The target was a DUF2188 domain-containing protein from the Rhizobium/Agrobacterium group: MPRAFTSISIFAFDLDDRGQPVRAWKTVYDGGEAEAVEEAKAAARSHAGALVVKREGHPVVGEEGDPIVVFQSGKIGDFD

The starting binder was a nanobody, numbered sequentially along its chain: QVQLVESGGGLVQAGGSLRLSCAASGRTSSISIMGWFRQAPGKEREFVAAIKWSRGTTYYADSVKGRFTISRDNAKNTVYLQMNSLKPEDTAVYYCAAKVNPGVGFRPGDFDYWGQGTQVTVSS

Backbone model:
Amino acid sequence: MPRAFTSISIFAFDLDDRGQPVRAWKTVYDGGEAEAVEEAKAAARSHAGALVVKREGHPVVGEEGDPIVVFQSGKIGDFD
Amino acid sequence: QVQLVESGGGLVQAGGSLRLSCAASGRTSSISIMGWFRQAPGKEREFVAAIKWSRGTTYYADSVKGRFTISRDNAKNTVYLQMNSLKPEDTAVYYCAAKVNPGVGFRPGDFDYWGQGTQVTVSS
């Protein structure tokens, strides 16, 4: 029986020469939402910004839901 | 006090592969995260990949995700960077780096120890 799933991603952002936030790195996090938020907080102490996004998907149809921001800190840029 | 020694760089054709190694020695028990940076001529040193020593969680820059794989061998205190599908824009000096602080800040200033660098050149 197919089941819906949640994916959690962490993004870190740095500033470019014009001060605009650009993506420094991304990871698809293989832990819980609370742990991802703690990692993002640590990232934000060094990087210009950090973001935790989750998406709900349905594996049978391969459909991926809209991103849901569960945490953000600092300067956030495009994450898609 | 930790010493990092990279190896495995060289010249390779576009589409090819290389495997970098970084052997750590000294007081390695304090290391929480190891990673790779690179610096092309005229550009700033940029993050490539990192791995948490204890749990093996990996982190990648967008430009290399899906092509590069970081891995570790704790028994040898060694980190590897498998670089596949290489492109000319991957040409750079690659540096191994290590940090004591377990936080996932991956700017150059977050890392405590650095290797000497190894040149990777990707020809068309």

Every structure and effect on binding here was a model's prediction, presumably a reasonable guess but never a measurement.

## Trial 1: F106M

Once F106M was introduced into CDR3, the nanobody was predicted to become a much weaker binder. F106 had rested against the target's W25 and made a backbone hydrogen bond with its H47. With methionine, no reliable pose emerged. Both side chains are hydrophobic, so the flat, rigid ring itself may have mattered beside the tryptophan.

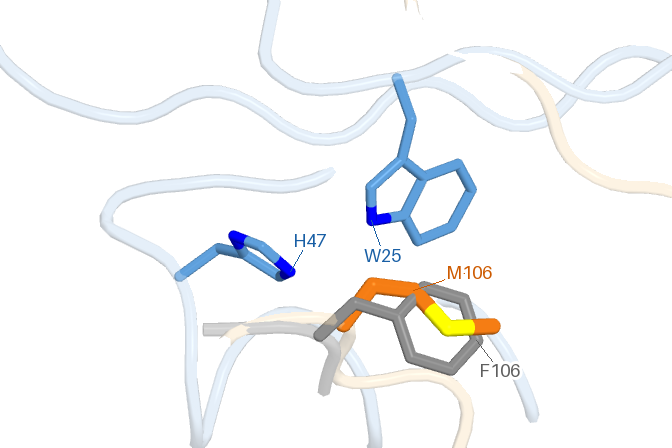
F106M beside the target's W25 and H47, with the old side chain gray, the new one orange and target residues blue. Only one of the repeated predictions is pictured each time, with dashes for its possible hydrogen bonds; some don't hold up in repeat predictions, and the text doesn't count them.

## Trial 2: G105T

When G105T was introduced into the parent sequence, predicted binding declined sharply. This CDR3 glycine had just grazed the target's A43, S46 and H47, at the end of a helix, and the variant could not be placed confidently. Threonine may have lacked room, or restricted a backbone turn that glycine allowed.

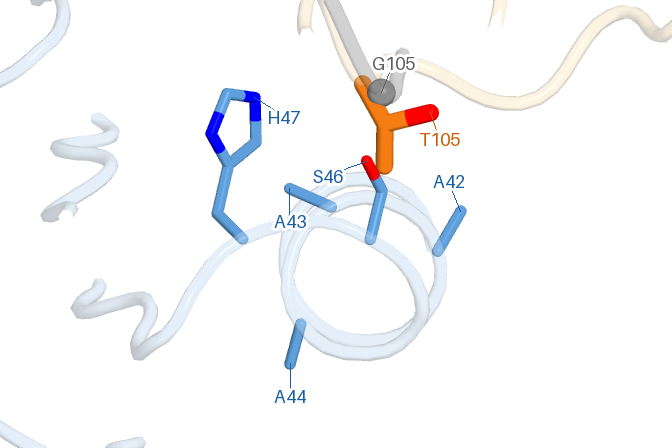
G105T laid onto the earlier pose, near target residues A43, S46 and H47.

## Trial 3: V104F and R107N

For the variant with V104F and R107N, both in CDR3, the computed affinity fell steeply. V104 had sat against the target's W25, E39 and A43, while R107 had formed a salt bridge with its D14 and leaned on H47. No dependable pose remained. A crowding ring or a missing positive charge could each explain that.

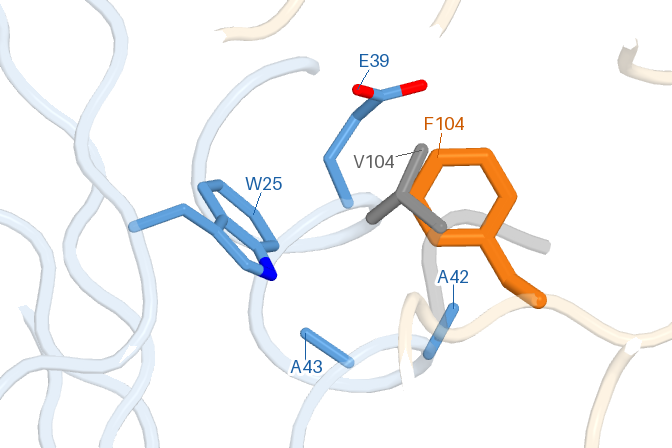
V104F laid onto the earlier pose, among target residues W25, E39, A42 and A43.

## Trial 4: T58Q and V104A

Our model estimated that T58Q in CDR2 and V104A in CDR3 together boosted binding greatly. Q58 kept threonine's backbone hydrogen bond with the target's T27. The smaller A104 still touched the target's W25 but no longer reached E39 or A43. Meanwhile, the binder's unchanged T57 gained contact with the target's loop at Y29 and D30, including a hydrogen bond to D30.

Perhaps trimming the valine let the binder settle differently, though neither replacement was tested alone. Both were carried forward in the new parent sequence.

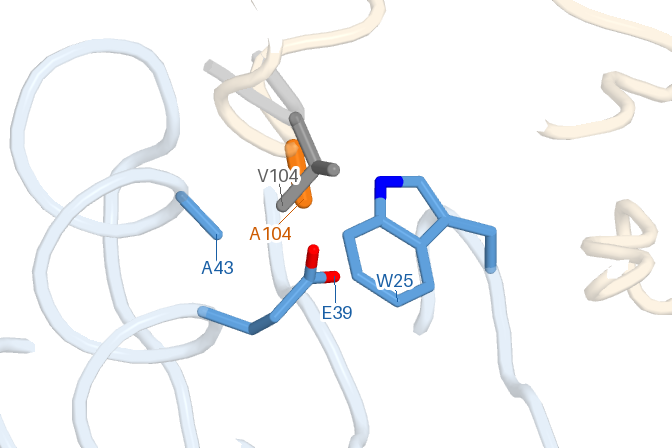
V104A with target residues W25, E39 and A43.

## Trial 5: K52R

Once K52R was introduced into CDR2, the nanobody became a tighter binder in the prediction. Lysine had formed a salt bridge with E39 on the target's helix, and arginine formed one too, so the contacts alone did not explain the gain. Arginine's longer reach and broad charged tip may have suited the carboxylate better. K52R joined the parent sequence.

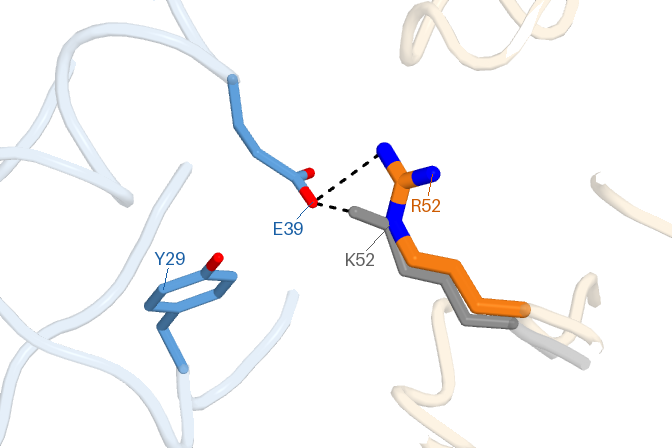
K52R with target residues Y29 and E39.

## Trial 6: D110K

When D110K was introduced into the parent sequence, modelled binding dropped heavily. This CDR3 aspartate had hydrogen-bonded to the target's S46, and the lysine variant found no convincing pose. Lysine cannot accept a hydrogen bond as aspartate does, and its positive charge may also have been unwelcome near the target's R45.

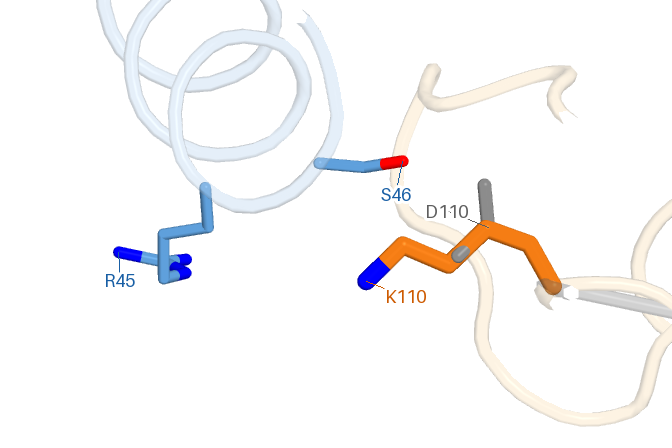
D110K laid onto the earlier pose, near target residues R45 and S46.

## Trial 7: Y59R

For the Y59R variant, the predicted affinity declined severely. This CDR2 tyrosine had done two jobs, lying against W25 and T27 on the target's strand and hydrogen-bonding to its helical E39. With arginine, the pose became uncertain. Although arginine can pair with glutamate, that apparently could not substitute for an aromatic ring with a well-placed hydroxyl.

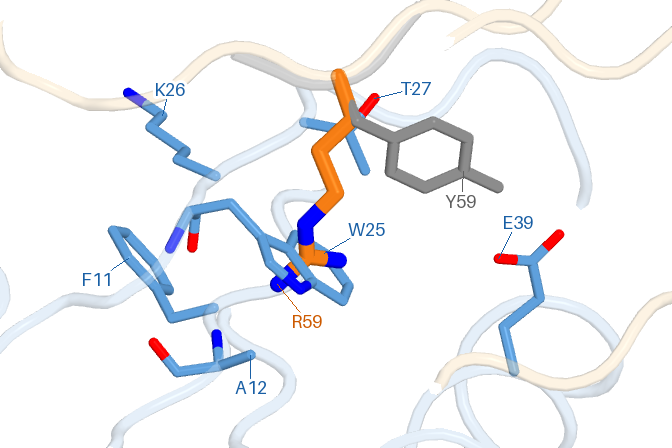
Y59R laid onto the earlier pose, near target residues W25, T27 and E39.

## Trial 8: R52G and G103T

Our model estimated that R52G in CDR2 with G103T in CDR3 greatly diminished binding. Glycine at 52 gave up the salt bridge with the target's E39, and the binder's T57 lost its hydrogen bond to D30. T103 pressed against the target's A42, which glycine had only brushed. The lost polar contacts plausibly outweighed that addition, though threonine could have carried its own cost.

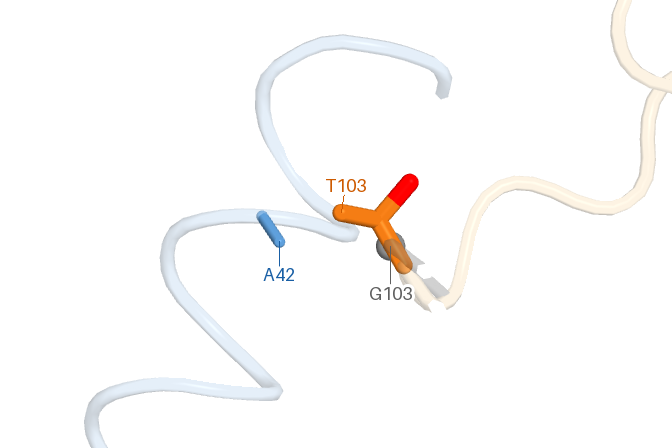
G103T beside the target's A42.

## Trial 9: R52P and R55Q

Once R52P and R55Q were introduced into CDR2, the nanobody was expected to bind far more weakly. In the parent sequence, R52 had paired with the target's E39, and R55 with its D30 and E35. Neither new residue held a steady contact. The binder's T57 picked up contact with the target's T27, but framework Y60 lost its backbone-to-backbone hydrogen bond with K26. Removing two positive charges from this acidic patch was a likely cause, and proline may also have distorted the backbone.

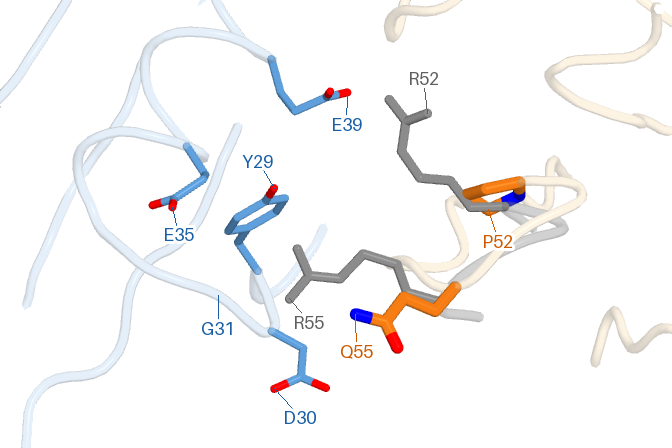
R55Q and R52P near target residues D30, E35 and E39.

## Trial 10: R55T and Y59P

When R55T and Y59P were introduced into CDR2 of the parent sequence, predicted binding fell a long way, and no trustworthy pose was found. Threonine had no charge to offer the target's D30 and E35. Proline had neither the aromatic ring that had covered W25 and T27 nor the hydroxyl that had reached E39. Either loss might have sufficed.

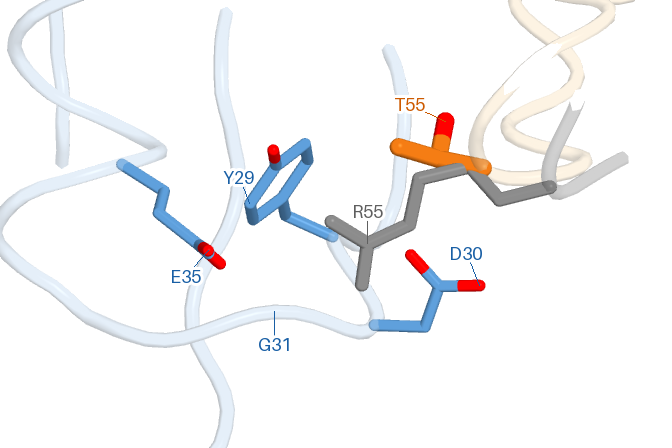
R55T laid onto the earlier pose, near target residues D30 and E35.

## Trial 11: G105S and R107P

For the variant with G105S and R107P, the modelled affinity dropped sharply. The binder took a different pose, in which neither CDR3 position kept steady contact. Gone were the glycine's light touch on the target's A43, S46 and H47 and the arginine's salt bridge with D14. Both replacements restrict the backbone, so the loop may have changed shape as well as charge.

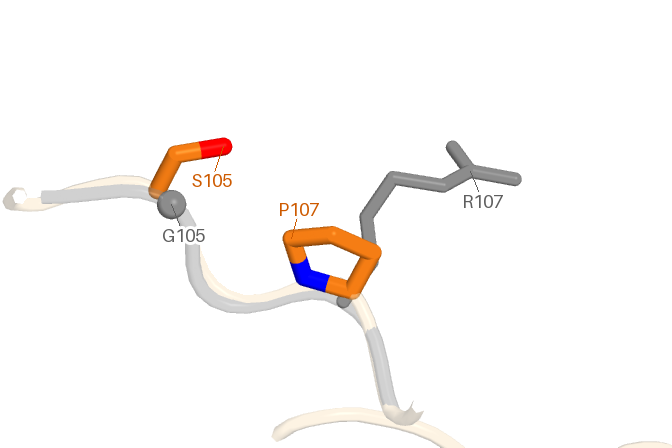
R107P and G105S, with the old binder laid onto the new pose and no target residue close enough to draw.

## Trial 12: G103Y

Our model estimated that G103Y in CDR3 diminished binding. Tyrosine lay against the target's A42, which glycine had scarcely reached, and the binder's Y59 gained packing against E39. These added contacts did not explain the decline. The loop may have needed glycine's flexibility more than it needed extra surface.

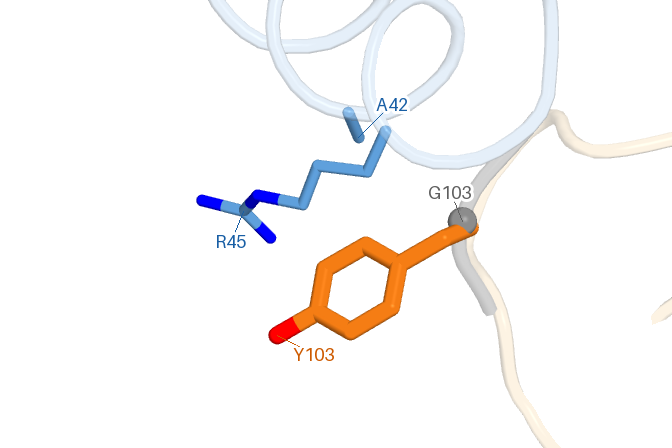
G103Y with target residues A42 and R45.

## Trial 13: R52H and R55H

Once R52H and R55H were introduced, the nanobody became a far weaker binder in the model. CDR2 lost its salt bridges with the target's D30, E35 and E39, along with the hydrogen bond from T57 to D30. H52 made no lasting contact, and H55 only skimmed E39. Histidine is shorter than arginine and mostly uncharged at neutral pH, which probably made it a poor stand-in.

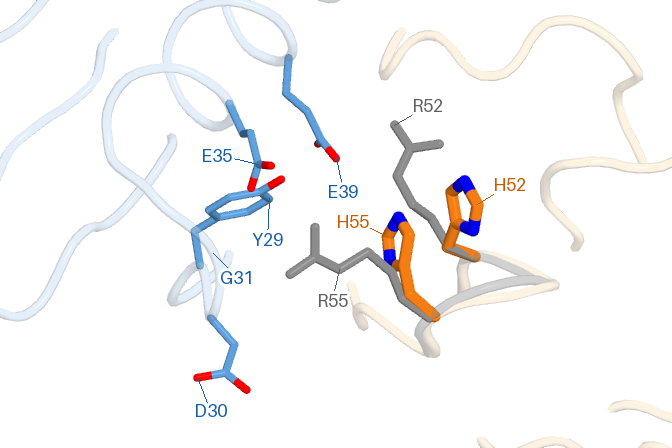
R55H and R52H near target residues D30, E35 and E39.

## Trial 14: R52E and D110S

When R52E in CDR2 and D110S in CDR3 were introduced into the parent sequence, computed binding declined steeply, leaving no credible pose. Glutamate would have faced the target's E39 with a like charge, turning attraction into repulsion. Serine might also have failed to keep aspartate's hydrogen bond with the target's S46. The two effects could not be separated.

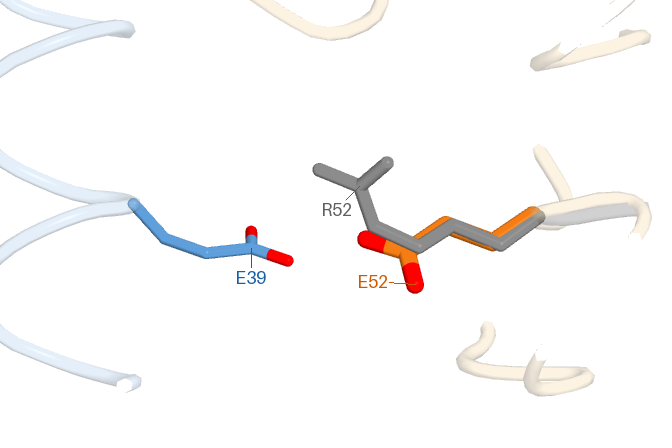
R52E laid onto the earlier pose, beside the target's E39.

## Trial 15: A104K and G105S

For the variant with A104K and G105S, the predicted affinity was far lower, and the complex could not be modelled with confidence. These CDR3 neighbors had been small residues, with alanine against the target's W25 and glycine close to A43, S46 and H47. A long, charged lysine may have fitted poorly, but serine could also have been responsible.

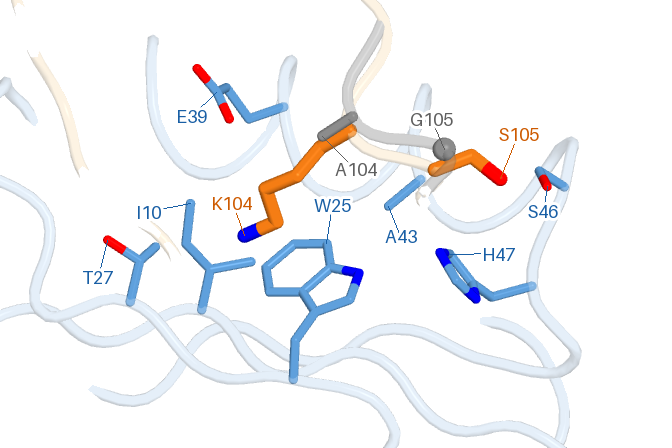
A104K and G105S laid onto the earlier pose, near target residues W25, A43, S46 and H47.

## Trial 16: R55W and F106R

Our model estimated that R55W in CDR2 with F106R in CDR3 severely diminished binding, and it settled on no firm pose. The pair put an aromatic ring where arginine had bridged the target's D30 and E35, and a charge where phenylalanine had met its W25. Each site plausibly received the wrong chemistry.

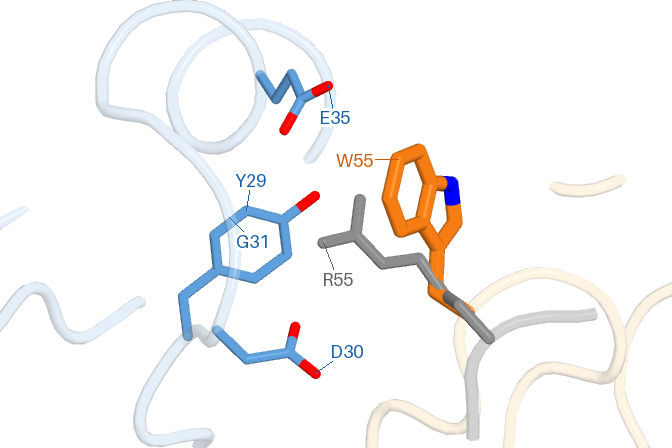
R55W laid onto the earlier pose, near target residues D30 and E35.

## Trial 17: G105R

Once G105R was introduced into CDR3, the nanobody was predicted to bind much more weakly. Glycine's slight contact with the target's A43, S46 and H47 gave way to an unreliable pose. Arginine differs greatly from threonine, yet each had this effect alone, suggesting that simply adding a side chain was the problem.

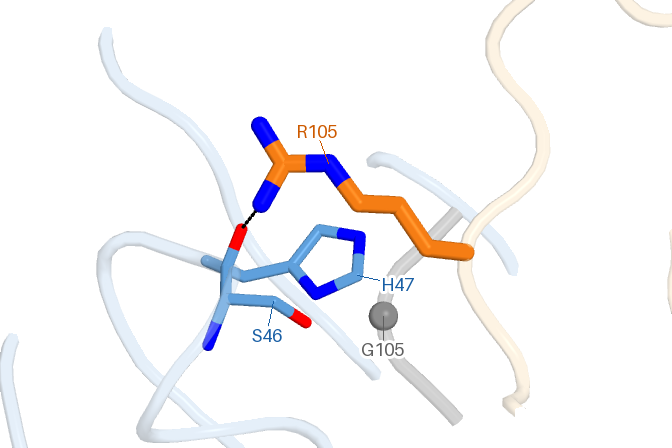
G105R near target residues S46 and H47.

## Trial 18: R55H and G105N

When R55H in CDR2 and G105N in CDR3 were introduced into the parent sequence, predicted binding again fell heavily, with no secure pose. Histidine was unlikely to sustain the salt bridges with the target's D30 and E35. Asparagine can mimic some of glycine's backbone shapes, but it still added bulk near A43, S46 and H47. Either replacement could have caused the decline.

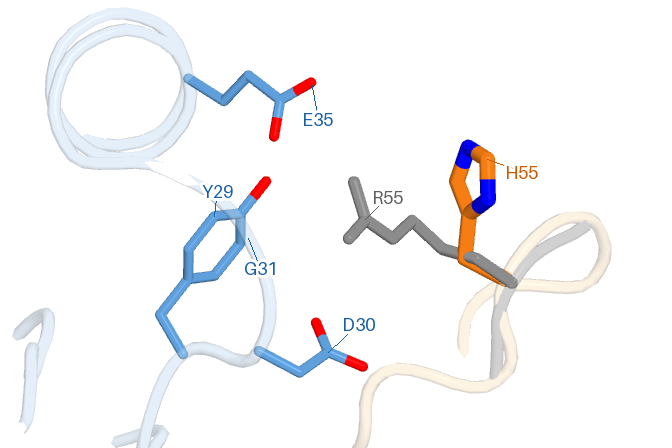
R55H laid onto the earlier pose, near target residues D30 and E35.

## What the predictions favored

The best design came from trial 5 and carried K52R, T58Q and V104A. It was predicted to bind far better than the starting nanobody, with moderate confidence in its interface.

Its sequence was: QVQLVESGGGLVQAGGSLRLSCAASGRTSSISIMGWFRQAPGKEREFVAAIRWSRGTQYYADSVKGRFTISRDNAKNTVYLQMNSLKPEDTAVYYCAAKVNPGAGFRPGDFDYWGQGTQVTVSS

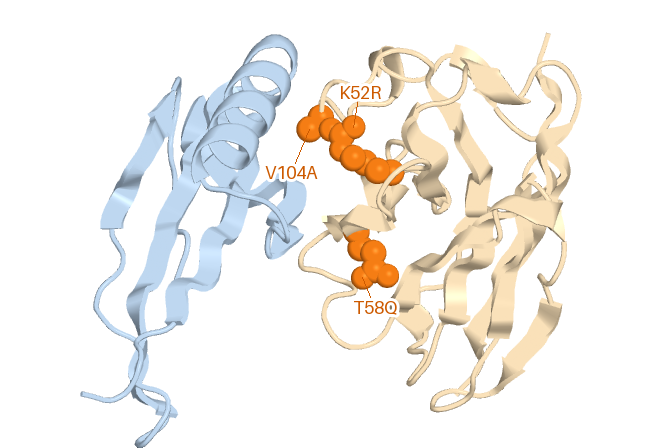
The whole final complex, with the target pale blue, the binder pale orange and the side chains that differ from the start as orange spheres.

First, the predictions favored aromatic cover for the target's W25, supplied by the binder's F47, Y59 and F106, with a small A104 alongside. Single replacements supported keeping Y59 and F106, while F47 went untested.

Second, they favored positive charge facing the target's D30, E35 and E39. Arginine outdid lysine at binder position 52, and every variant lacking R55 did much worse, although each carried a second replacement.

Around this core, the binder's Q58 and Y60 made backbone hydrogen bonds to the target's strand, and T57 hydrogen-bonded to its D30. The binder's R107 paired with the target's D14, D110 with S46, and D62 with R23, though the binder's K65 placed a like charge close to that same arginine.

Finally, the predictions favored glycine at binder positions 103 and especially 105, where a sparse contact was no sign of room to spare. The things to avoid were added bulk across 103 to 105, a positive charge at 110, the loss of the aromatic rings at 59 and 106, and stripping CDR2 of its arginines.